# Side-chain swaps in an antibody against the protease Prp

The target is Prp, a ribosomal processing cysteine protease from Bacillota, and the binder is an antibody Fv.

Target sequence: MTTIIIRKDHEGIYRGFYCMGHAGYAKKRLFGTEPDILCAAISVLVQSTIGSLSQLAGEELKLTQNEETGFIKCDFQDVLQDKSVFLMDSMVFSLQNLSRQYGEQYLQVKIEEV

Starting binder: VH: QVQLQESGPGLVKPSETLSLTCTVSGFSVTYYRLHWVRQAPGKGLEWLGVIDNTGDTNYNTPFTSRLTISVDTSKNQFSLKLSSVTAADTAVYYCARSLRGAFDHWGQGTLVTVSS VL: EIVLTQSPDFQSVTPKEKVTITCRASQSVGNFLHWYQQKPDQSPKLLIKHATELVSGIPSRFSGSGSGTDFTLTINSLEAEDAATYYCQQGYGTLWTFGQGTKLEIK

Structure prediction before any mutation:
């Protein structure tokens, strides 16, 4: 299961997010395992959003990663500008859609007030 | 309206610690990175260091052993301590905030003279 | 350390002329290069952010260009009130720096 925690303050301003775990959606075959399509989709959405925030929007991010555990934490160094809020809204919307399509036993998206 | 204002002693003796406070209004110290910049008389601007919204600091290389920047979120203030000062530390000290790498708001500056 | 070198150090100019100030970075800073104006006994004032973006409230005679290592501040049709010292600053990475400054005087 993958859990995505979206961090917002009491005024609803994005402060960061972090991701934990693996989706575990891969189907078993008689003589092998298929690729985990959900895990790949989550990874693309998260990594693409991080790249867009930093490279396209010019946001300053503090990243912490552990590839062995699948952990990613992204802290925002500044108050996000409007285009960056839109990028975050887009990522959250897409992840919530994936959670609805595949089931909460594979992906959960939670909002944490900080 | 966004405002930053430096306060502290204008005269410090050599070898002592220079201590300044920046009081801010119009924004929370928790949303921005906060900086100290100084300017010796007749000289250019010199960046001293920064504290971010997680409490992490980065200091300009010559100051890593002498400089401390800290934040007090309950008072909406941040501060500078520079230890073991000499006459070379005589300068106007500015507090400033940054947004995406640029200093968009500055304090008025306060002159600190290091003299016996 | 990323060193910013401005040129010229000093310039005496006639009103309504075009003024060009350059800033060269010792390594690429992308577009994280910003320009400030400082008048005597005043705090610096942000003019241009991210190399080319004019700050709200700054006169349109100011403009910025460049990226990477070579940057230019231009003042079209200089006004008497533009007599000041101008600084470039890079906000790339963890250690930030200023150029040495360019002083403009009006003849």
């Amino acid at each position: 299961m993958t859990t995505i925690i979206i961090r917002k303050d009491h005024e609803g301003i994005y402060r960061g997010f972090y991701c934990m775990g693996h989706a575990g959606y891969a189907k078993k075959r008689l003589f092998g395992t298929e690729p985990d399509i959900l895990c790949a989709a989550i990874s693309v959405l998260v990594q693409s959003t991080i790249g867009s925030l930093s490279q396209l929007a010019g946001e300053e991010l503090k990243l912490t990663q552990n590839e062995e555990t699948g952990f990613i934490k992204c802290d925002f160094q500044d108050v996000l500008q409007d285009k960056s809020v839109f990028l975050m809204d887009s990522m959250v919307f897409s992840l919530q859609n994936l959670s609805r399509q595949y089931g909460e036993q594979y992906l959960q998206v939670k909002i944490e007030e900080v | 309206q966004v405002q930053l204002q430096e306060s502290g002693p204008g005269l410090v003796k050599p070898s002592e610690t220079l201590s300044l406070t920046c009081t801010v209004s119009g924004f929370s110290v928790t949303y921005y990175r906060l900086h100290w910049v100084r300017q010796a008389p007749g000289k250019g601007l010199e960046w001293l260091g920064v504290i971010d919204n997680t409490g992490d600091t980065n200091y300009n290389t010559p100051f890593t052993s002498r400089l401390t920047i800290s934040v007090d979120t309950s008072k909406n203030q941040f501060s500078l301590k520079l230890s073991s000062v000499t006459a070379a530390d005589t300068a106007v000290y500015y507090c400033a905030r940054s947004l995406r790498g640029a200093f968009d708001h500055w304090g008025q500056g306060t002159l600190v003279t290091v003299s016996s | 350390e990323i060193v910013l070198t401005q040129s010229p150090d000093f310039q005496s100019v006639t009103p309504k002329e075009k003024v060009t100030i350059t800033c060269r970075a010792s390594q690429s800073v992308g577009n994280f290069l910003h320009w400030y104006q400082q008048k005597p006994d005043q705090s610096p004032k942000l003019l241009i952010k991210h190399a080319t973006e004019l700050v709200s409230g700054i006169p349109s005679r100011f403009s910025g260009s460049g990226s990477g290592t070579d940057f230019t501040l231009t003042i079209n049709s200089l006004e008497a009130e533009d007599a000041a010292t101008y600084y470039c600053q890079q906000g790339y990475g963890t250690l930030w720096t200023f150029g040495q400054g360019t002083k403009l005087e009006i003849k």

Every structure and binding outcome here is a computer prediction, not a measurement. Binder residues carry H: or L: for the heavy or light chain, and target residues have no prefix. Numbering runs sequentially along each chain rather than following an antibody scheme.

The site combines strand residues R15, K62, D75 and F76 with loops rich in acidic side chains, including D9, E11, E59, E60 and D78. The loops also offer polar Q77 and Q81 and nonpolar I13 and V79. The starting binder meets this surface with its three heavy-chain CDR loops. Each design makes one swap in the current lead, the best binder so far, and is compared with it.

## H:D52Y

What does H:D52Y do to predicted affinity? It lowers it sharply. In CDR-H2, H:D52 forms a salt bridge with K62 and rests against Q77. The tyrosine variant has no reliable pose, so the cause can only be inferred: a bulky, neutral ring is probably a poor substitute for a compact acid beside a lysine.

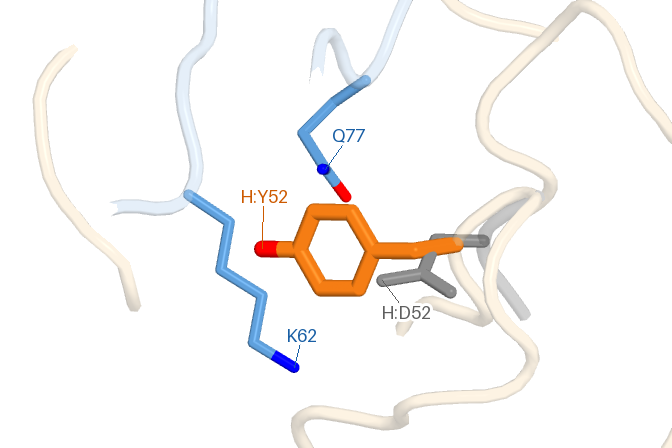
H:D52Y beside K62 and Q77, with the old side chain in gray, the new one in orange and target residues in blue. The close-ups each come from a single predicted structure, whose polar contacts are dashed; some don't hold up in repeat predictions, and the text doesn't count them.

## H:T54D

Is binding impaired by H:T54D? Yes, it is predicted to weaken. H:T54, also in CDR-H2, hydrogen-bonds to K62. Aspartate could in principle pair with that lysine, but the variant's placement is uncertain. Another acid may be unwelcome so near H:D52, H:D56 and the target's D75.

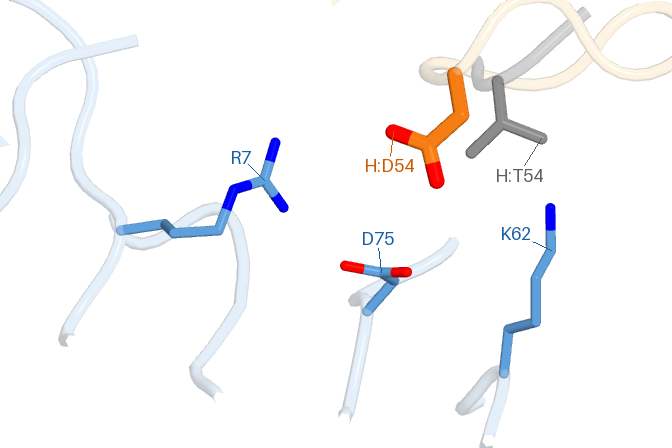
H:T54D with target residues R7, K62 and D75.

## H:R33Y

If we introduce H:R33Y, should the binder improve? No, expect a steep decline. In CDR-H1, H:R33 forms salt bridges with E60 and D78 and lies against Q77. No dependable structure emerges with tyrosine, which lacks the positive charge that presumably suits this acidic patch.

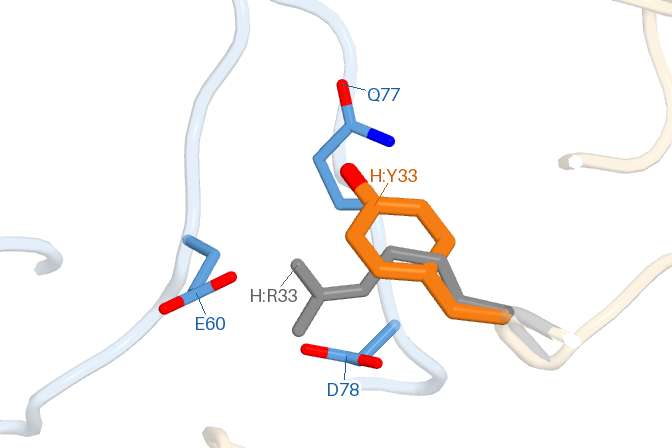
H:R33Y laid onto the earlier design's pose, near E60, Q77 and D78.

## H:R100N

Would you expect H:R100N to destabilise the complex? Yes, the predicted loss is large. From CDR-H3, H:R100 makes a salt bridge with E59, touches Q81 and hydrogen-bonds to the V79 backbone. The variant's contacts are unresolved, but a short, neutral asparagine seems unlikely to span those partners.

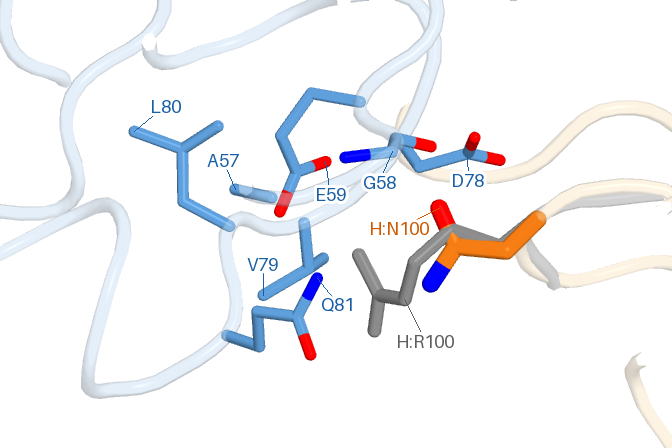
H:R100N laid onto the earlier design's pose, with E59, V79, Q81 and their neighbours.

## H:R33H

Is the binder worse than the current lead after H:R33H? Yes, it is predicted to bind far worse, and it cannot be placed with confidence. Histidine is shorter than arginine and mostly uncharged at neutral pH, so it probably cannot replace the salt bridges to E60 and D78.

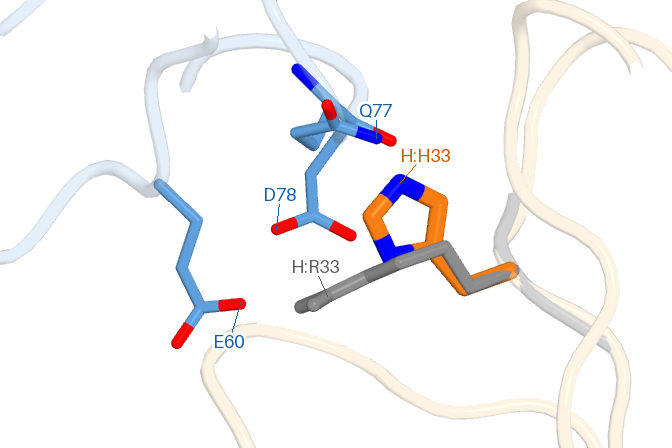
H:R33H overlaid on the earlier design's pose, beside E60, Q77 and D78.

## H:D52E

What does H:D52E do to affinity? In the prediction, it cuts it severely. Glutamate keeps the charge that pairs with K62 and adds just one methylene, yet no trustworthy pose results. Together with the tyrosine result, this suggests that fit beside K62 and Q77 matters as well as charge.

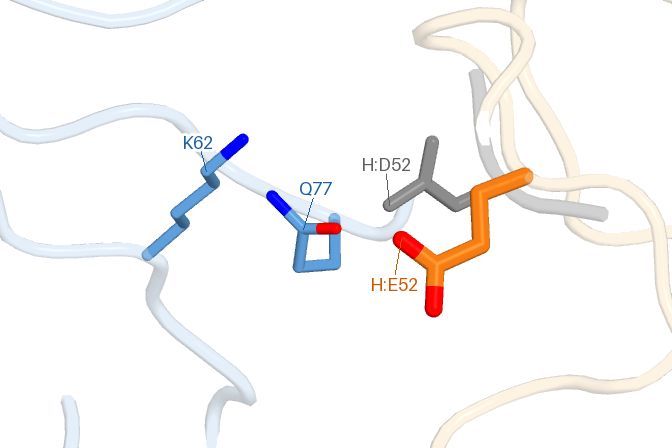
H:D52E with target residues K62 and Q77.

## H:R100K

Is binding impaired by H:R100K? Yes, modelled binding is much weaker, and the pose is uncertain. Lysine retains the charge but, like asparagine, lacks arginine's broad guanidinium group. That group may be what lets one side chain engage both E59 and the V79 backbone.

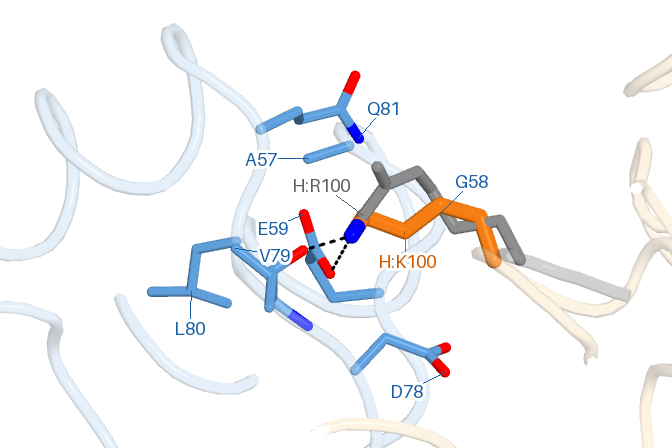
H:R100K among target residues including E59, D78, V79 and Q81.

## H:N53T

If we introduce H:N53T, should the binder improve? Yes, a large improvement is expected. At this CDR-H2 position, asparagine hydrogen-bonds to the F76 backbone. Threonine keeps that bond, nestles against Q77 and hydrogen-bonds to it through both side chain and backbone. Its compact, branched shape seems to serve both partners at once. This design becomes the current lead.

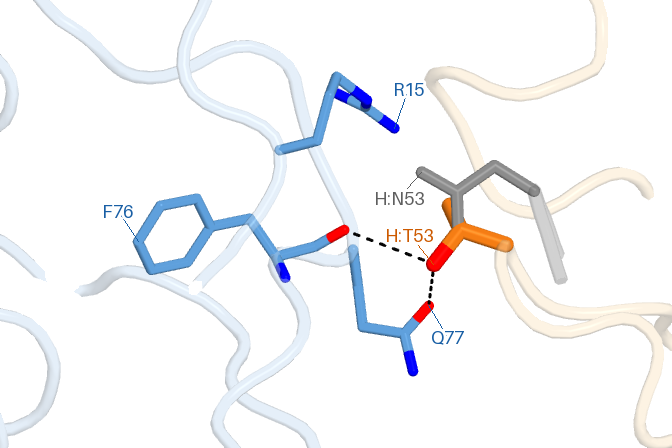
H:N53T with target residues R15, F76 and Q77.

## H:Y31R

Would you expect H:Y31R to destabilise the complex? No, predicted stability stays about the same. In CDR-H1, H:Y31 hydrogen-bonds to D9 and leans on I13, R15 and V79. Arginine loses I13 but forms salt bridges with D9 and E11, while H:R33 regains one with D78. The new pairs may only offset the lost ring, and the lead keeps its tyrosine.

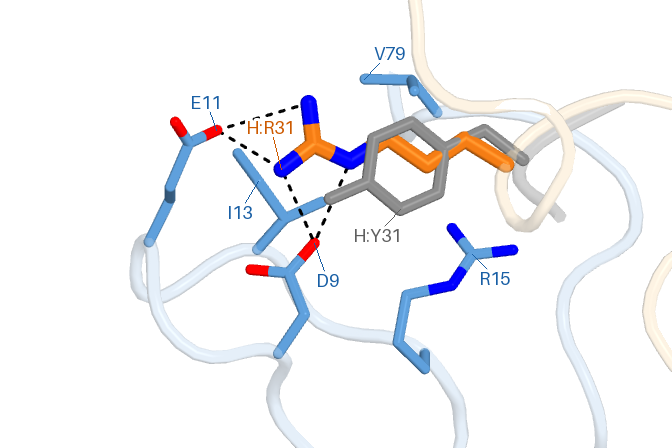
H:Y31R with D9, E11, I13, R15 and V79.

## H:T54K

Is the binder worse than the current lead after H:T54K? Yes, its computed binding is far worse. Threonine hydrogen-bonds to K62 and sits against both K62 and D75, whereas the lysine variant has no settled pose. Repulsion from K62 is plausible, and with aspartate also losing, the position appears to prefer something small and neutral.

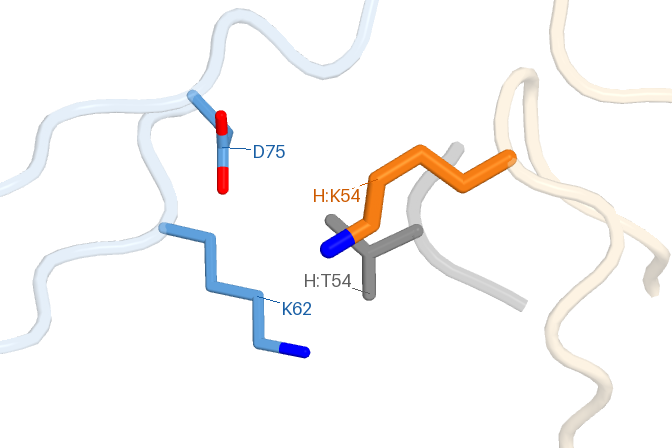
H:T54K beside K62 and D75.

## H:L99T

What does H:L99T do to predicted affinity? It raises it. Leucine and threonine both touch D78 from CDR-H3, while elsewhere H:Y31 trades packing against I13 for D9. These contacts do not clearly explain the gain, though a smaller polar residue may be more comfortable beside an acid. The swap joins H:N53T in the current lead.

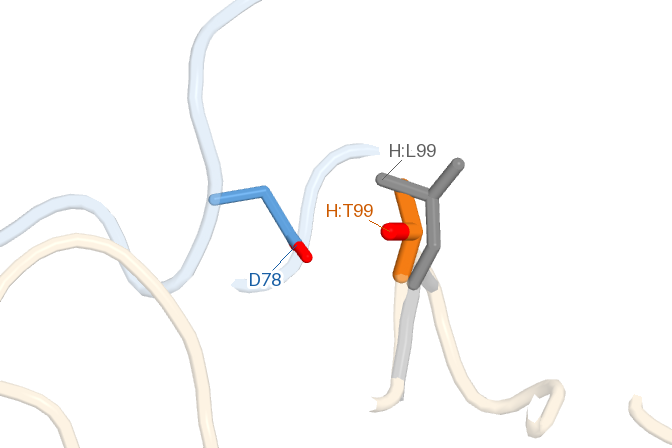
H:L99T next to target residue D78.

## H:T30Q

Is binding impaired by H:T30Q? Yes, the prediction is for weaker binding. This CDR-H1 position hydrogen-bonds to R15 through its backbone, before and after the swap. However, neighbouring H:Y31 stops packing against D9, hinting that the longer, more flexible glutamine supports the loop less well.

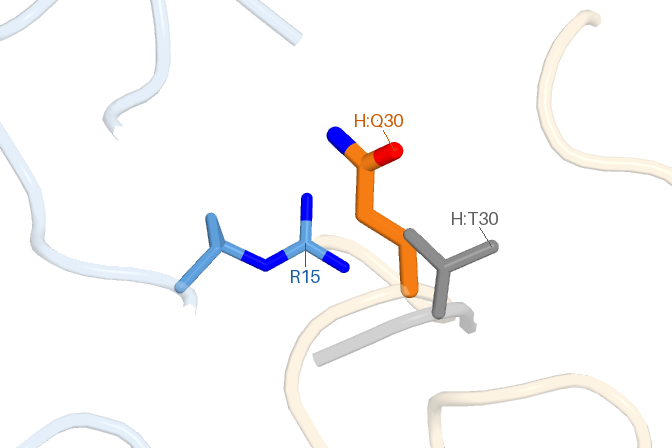
H:T30Q next to target residue R15.

## L:F32K

If we introduce L:F32K, should the binder improve? Yes, better binding is expected. In CDR-L1, L:F32 has no consistent contact with the target, but lysine forms a salt bridge with E60. Meanwhile H:R100 gains contact with E60, H:Y31 regains I13, and H:T54 loses its packing against K62. The added charge pairing is the likeliest benefit, and the swap is carried into the current lead.

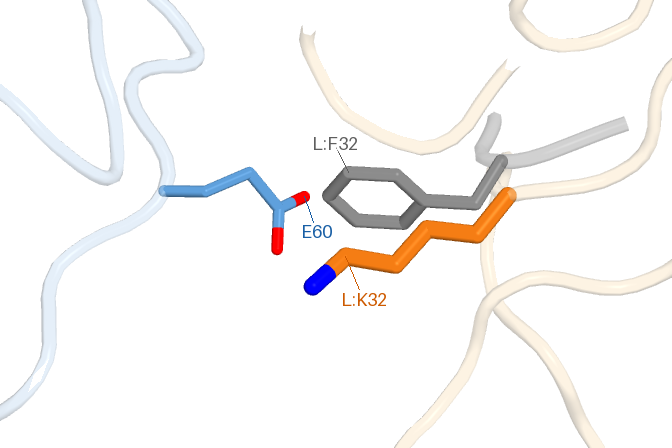
L:F32K with target residue E60.

## H:T53N

Would you expect H:T53N to destabilise the complex? Yes, the modelled complex is less stable. Restoring asparagine preserves the bond to the F76 backbone but removes this position's contacts with Q77. H:D52 also lets go of Q77, and H:R33 loses packing against E60, so threonine may help to seat the residues around it. The lead retains H:T53.

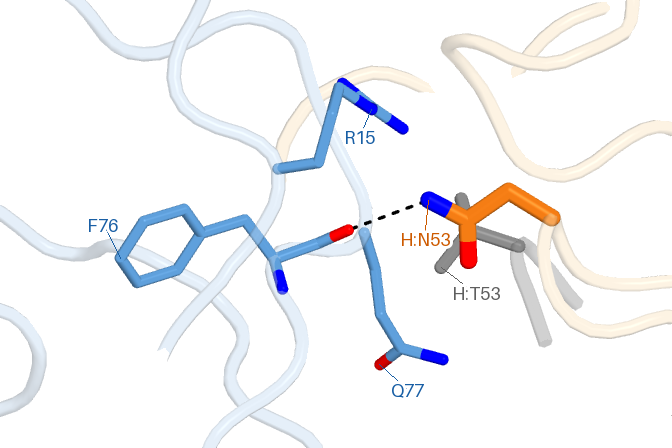
H:T53N beside R15, F76 and Q77.

## H:T53Y

Is the binder worse than the current lead after H:T53Y? Yes, by a wide predicted margin. Threonine's bonds to F76 and Q77 vanish, and tyrosine only grazes R7, R15, D75 and F76. H:D52 loses its K62 salt bridge and Q77 hydrogen bond. New links from H:Y31 to V79 and H:R33 to D78 do not compensate. The ring is probably too large for this spot.

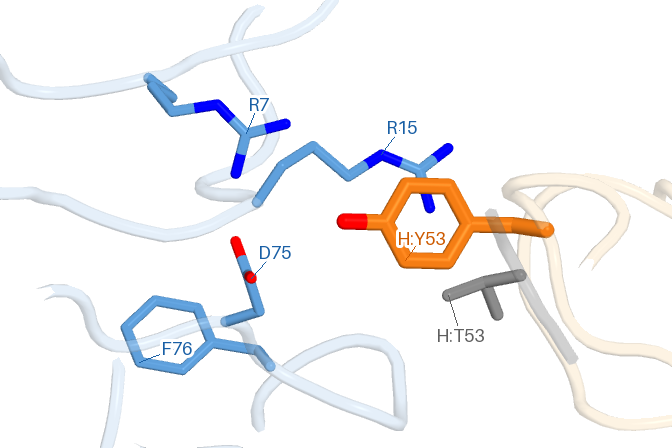
H:T53Y near R7, R15, D75 and F76, with the old binder laid onto the new pose.

## H:R33H on the updated lead

What does H:R33H do to affinity with L:K32 now present? It again lowers it greatly in the prediction. Histidine touches and hydrogen-bonds to Q77, but arginine's salt bridge with E60 is gone. H:Y32, H:D52 and H:R100 also shed contacts. A second positive partner for E60 apparently does not make H:R33 dispensable.

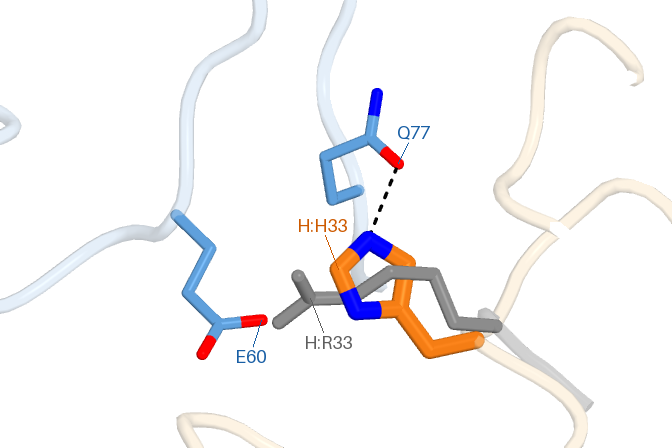
H:R33H with target residues E60 and Q77.

## H:T30V

Is binding impaired by H:T30V? No, it is predicted to hold steady. Valine keeps the backbone hydrogen bond to R15 and adds some packing there. It shares threonine's beta-branched shape, which glutamine lacks, so shape may matter more here than the hydroxyl. The lead stays as it is.

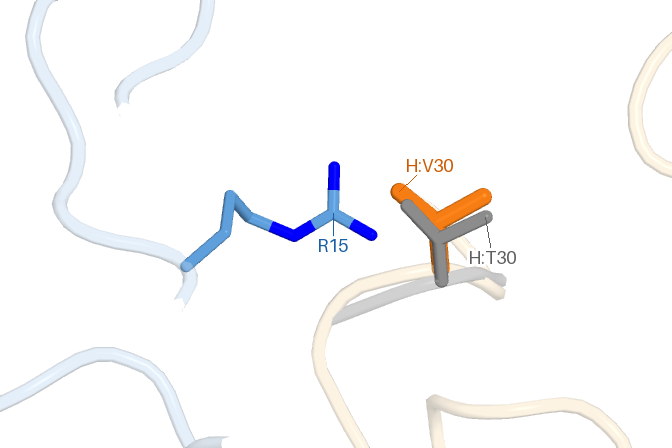
H:T30V beside target residue R15.

## H:Y31K

If we introduce H:Y31K, should the binder improve? No, expect no meaningful change. Lysine replaces the hydrogen bond to D9 with a salt bridge and still lies against D9, R15 and V79, but misses I13. As with arginine, a long side chain with a polar tip seems an even trade, and the swap is not kept.

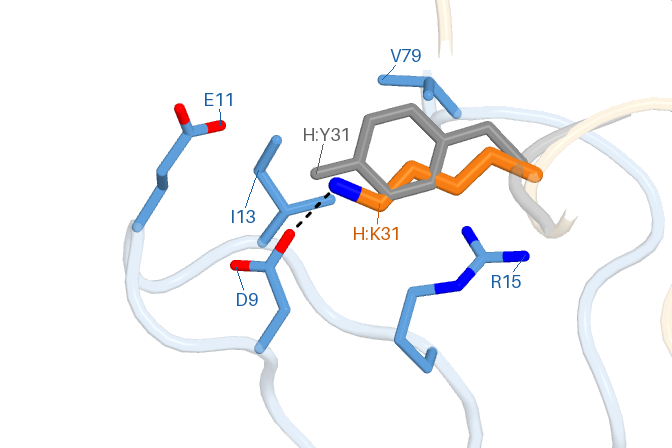
H:Y31K among D9, E11, I13, R15 and V79.

## The design with H:N53T, H:L99T and L:F32K

The best design overall carries these three swaps. It is predicted to bind far better than the start, with a confidently modelled interface.

Final binder: VH: QVQLQESGPGLVKPSETLSLTCTVSGFSVTYYRLHWVRQAPGKGLEWLGVIDTTGDTNYNTPFTSRLTISVDTSKNQFSLKLSSVTAADTAVYYCARSTRGAFDHWGQGTLVTVSS VL: EIVLTQSPDFQSVTPKEKVTITCRASQSVGNKLHWYQQKPDQSPKLLIKHATELVSGIPSRFSGSGSGTDFTLTINSLEAEDAATYYCQQGYGTLWTFGQGTKLEIK

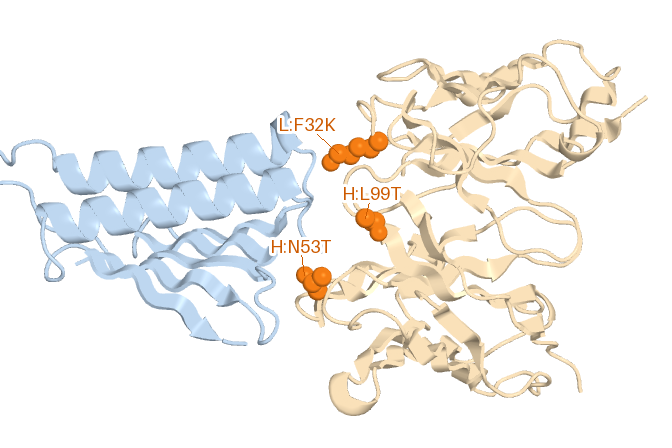
The whole final complex, with the target in pale blue, the binder in pale orange and side chains that differ from the start as orange spheres.

## What Prp wants from a binder

The predictions favor positive charge facing the acidic loop at E59 and E60: arginine at H:33 and H:100, supported by lysine at L:32. Around K62 and Q77 they favor short, polar side chains, with aspartate at H:52 and threonine at H:53 and H:54. H:D56 also pairs with K62, though no swap tests it.

Elsewhere, threonine is preferred to leucine at H:99. Tyrosine, arginine and lysine fare similarly at H:31, as do threonine and valine at H:30.

The predictions argue against rings at H:33, H:52 and H:53, either charge at H:54, and glutamine at H:30. They also warn against assuming that the same charge does the same job: H:D52E and H:R100K both look conservative, yet both carry a large computed cost.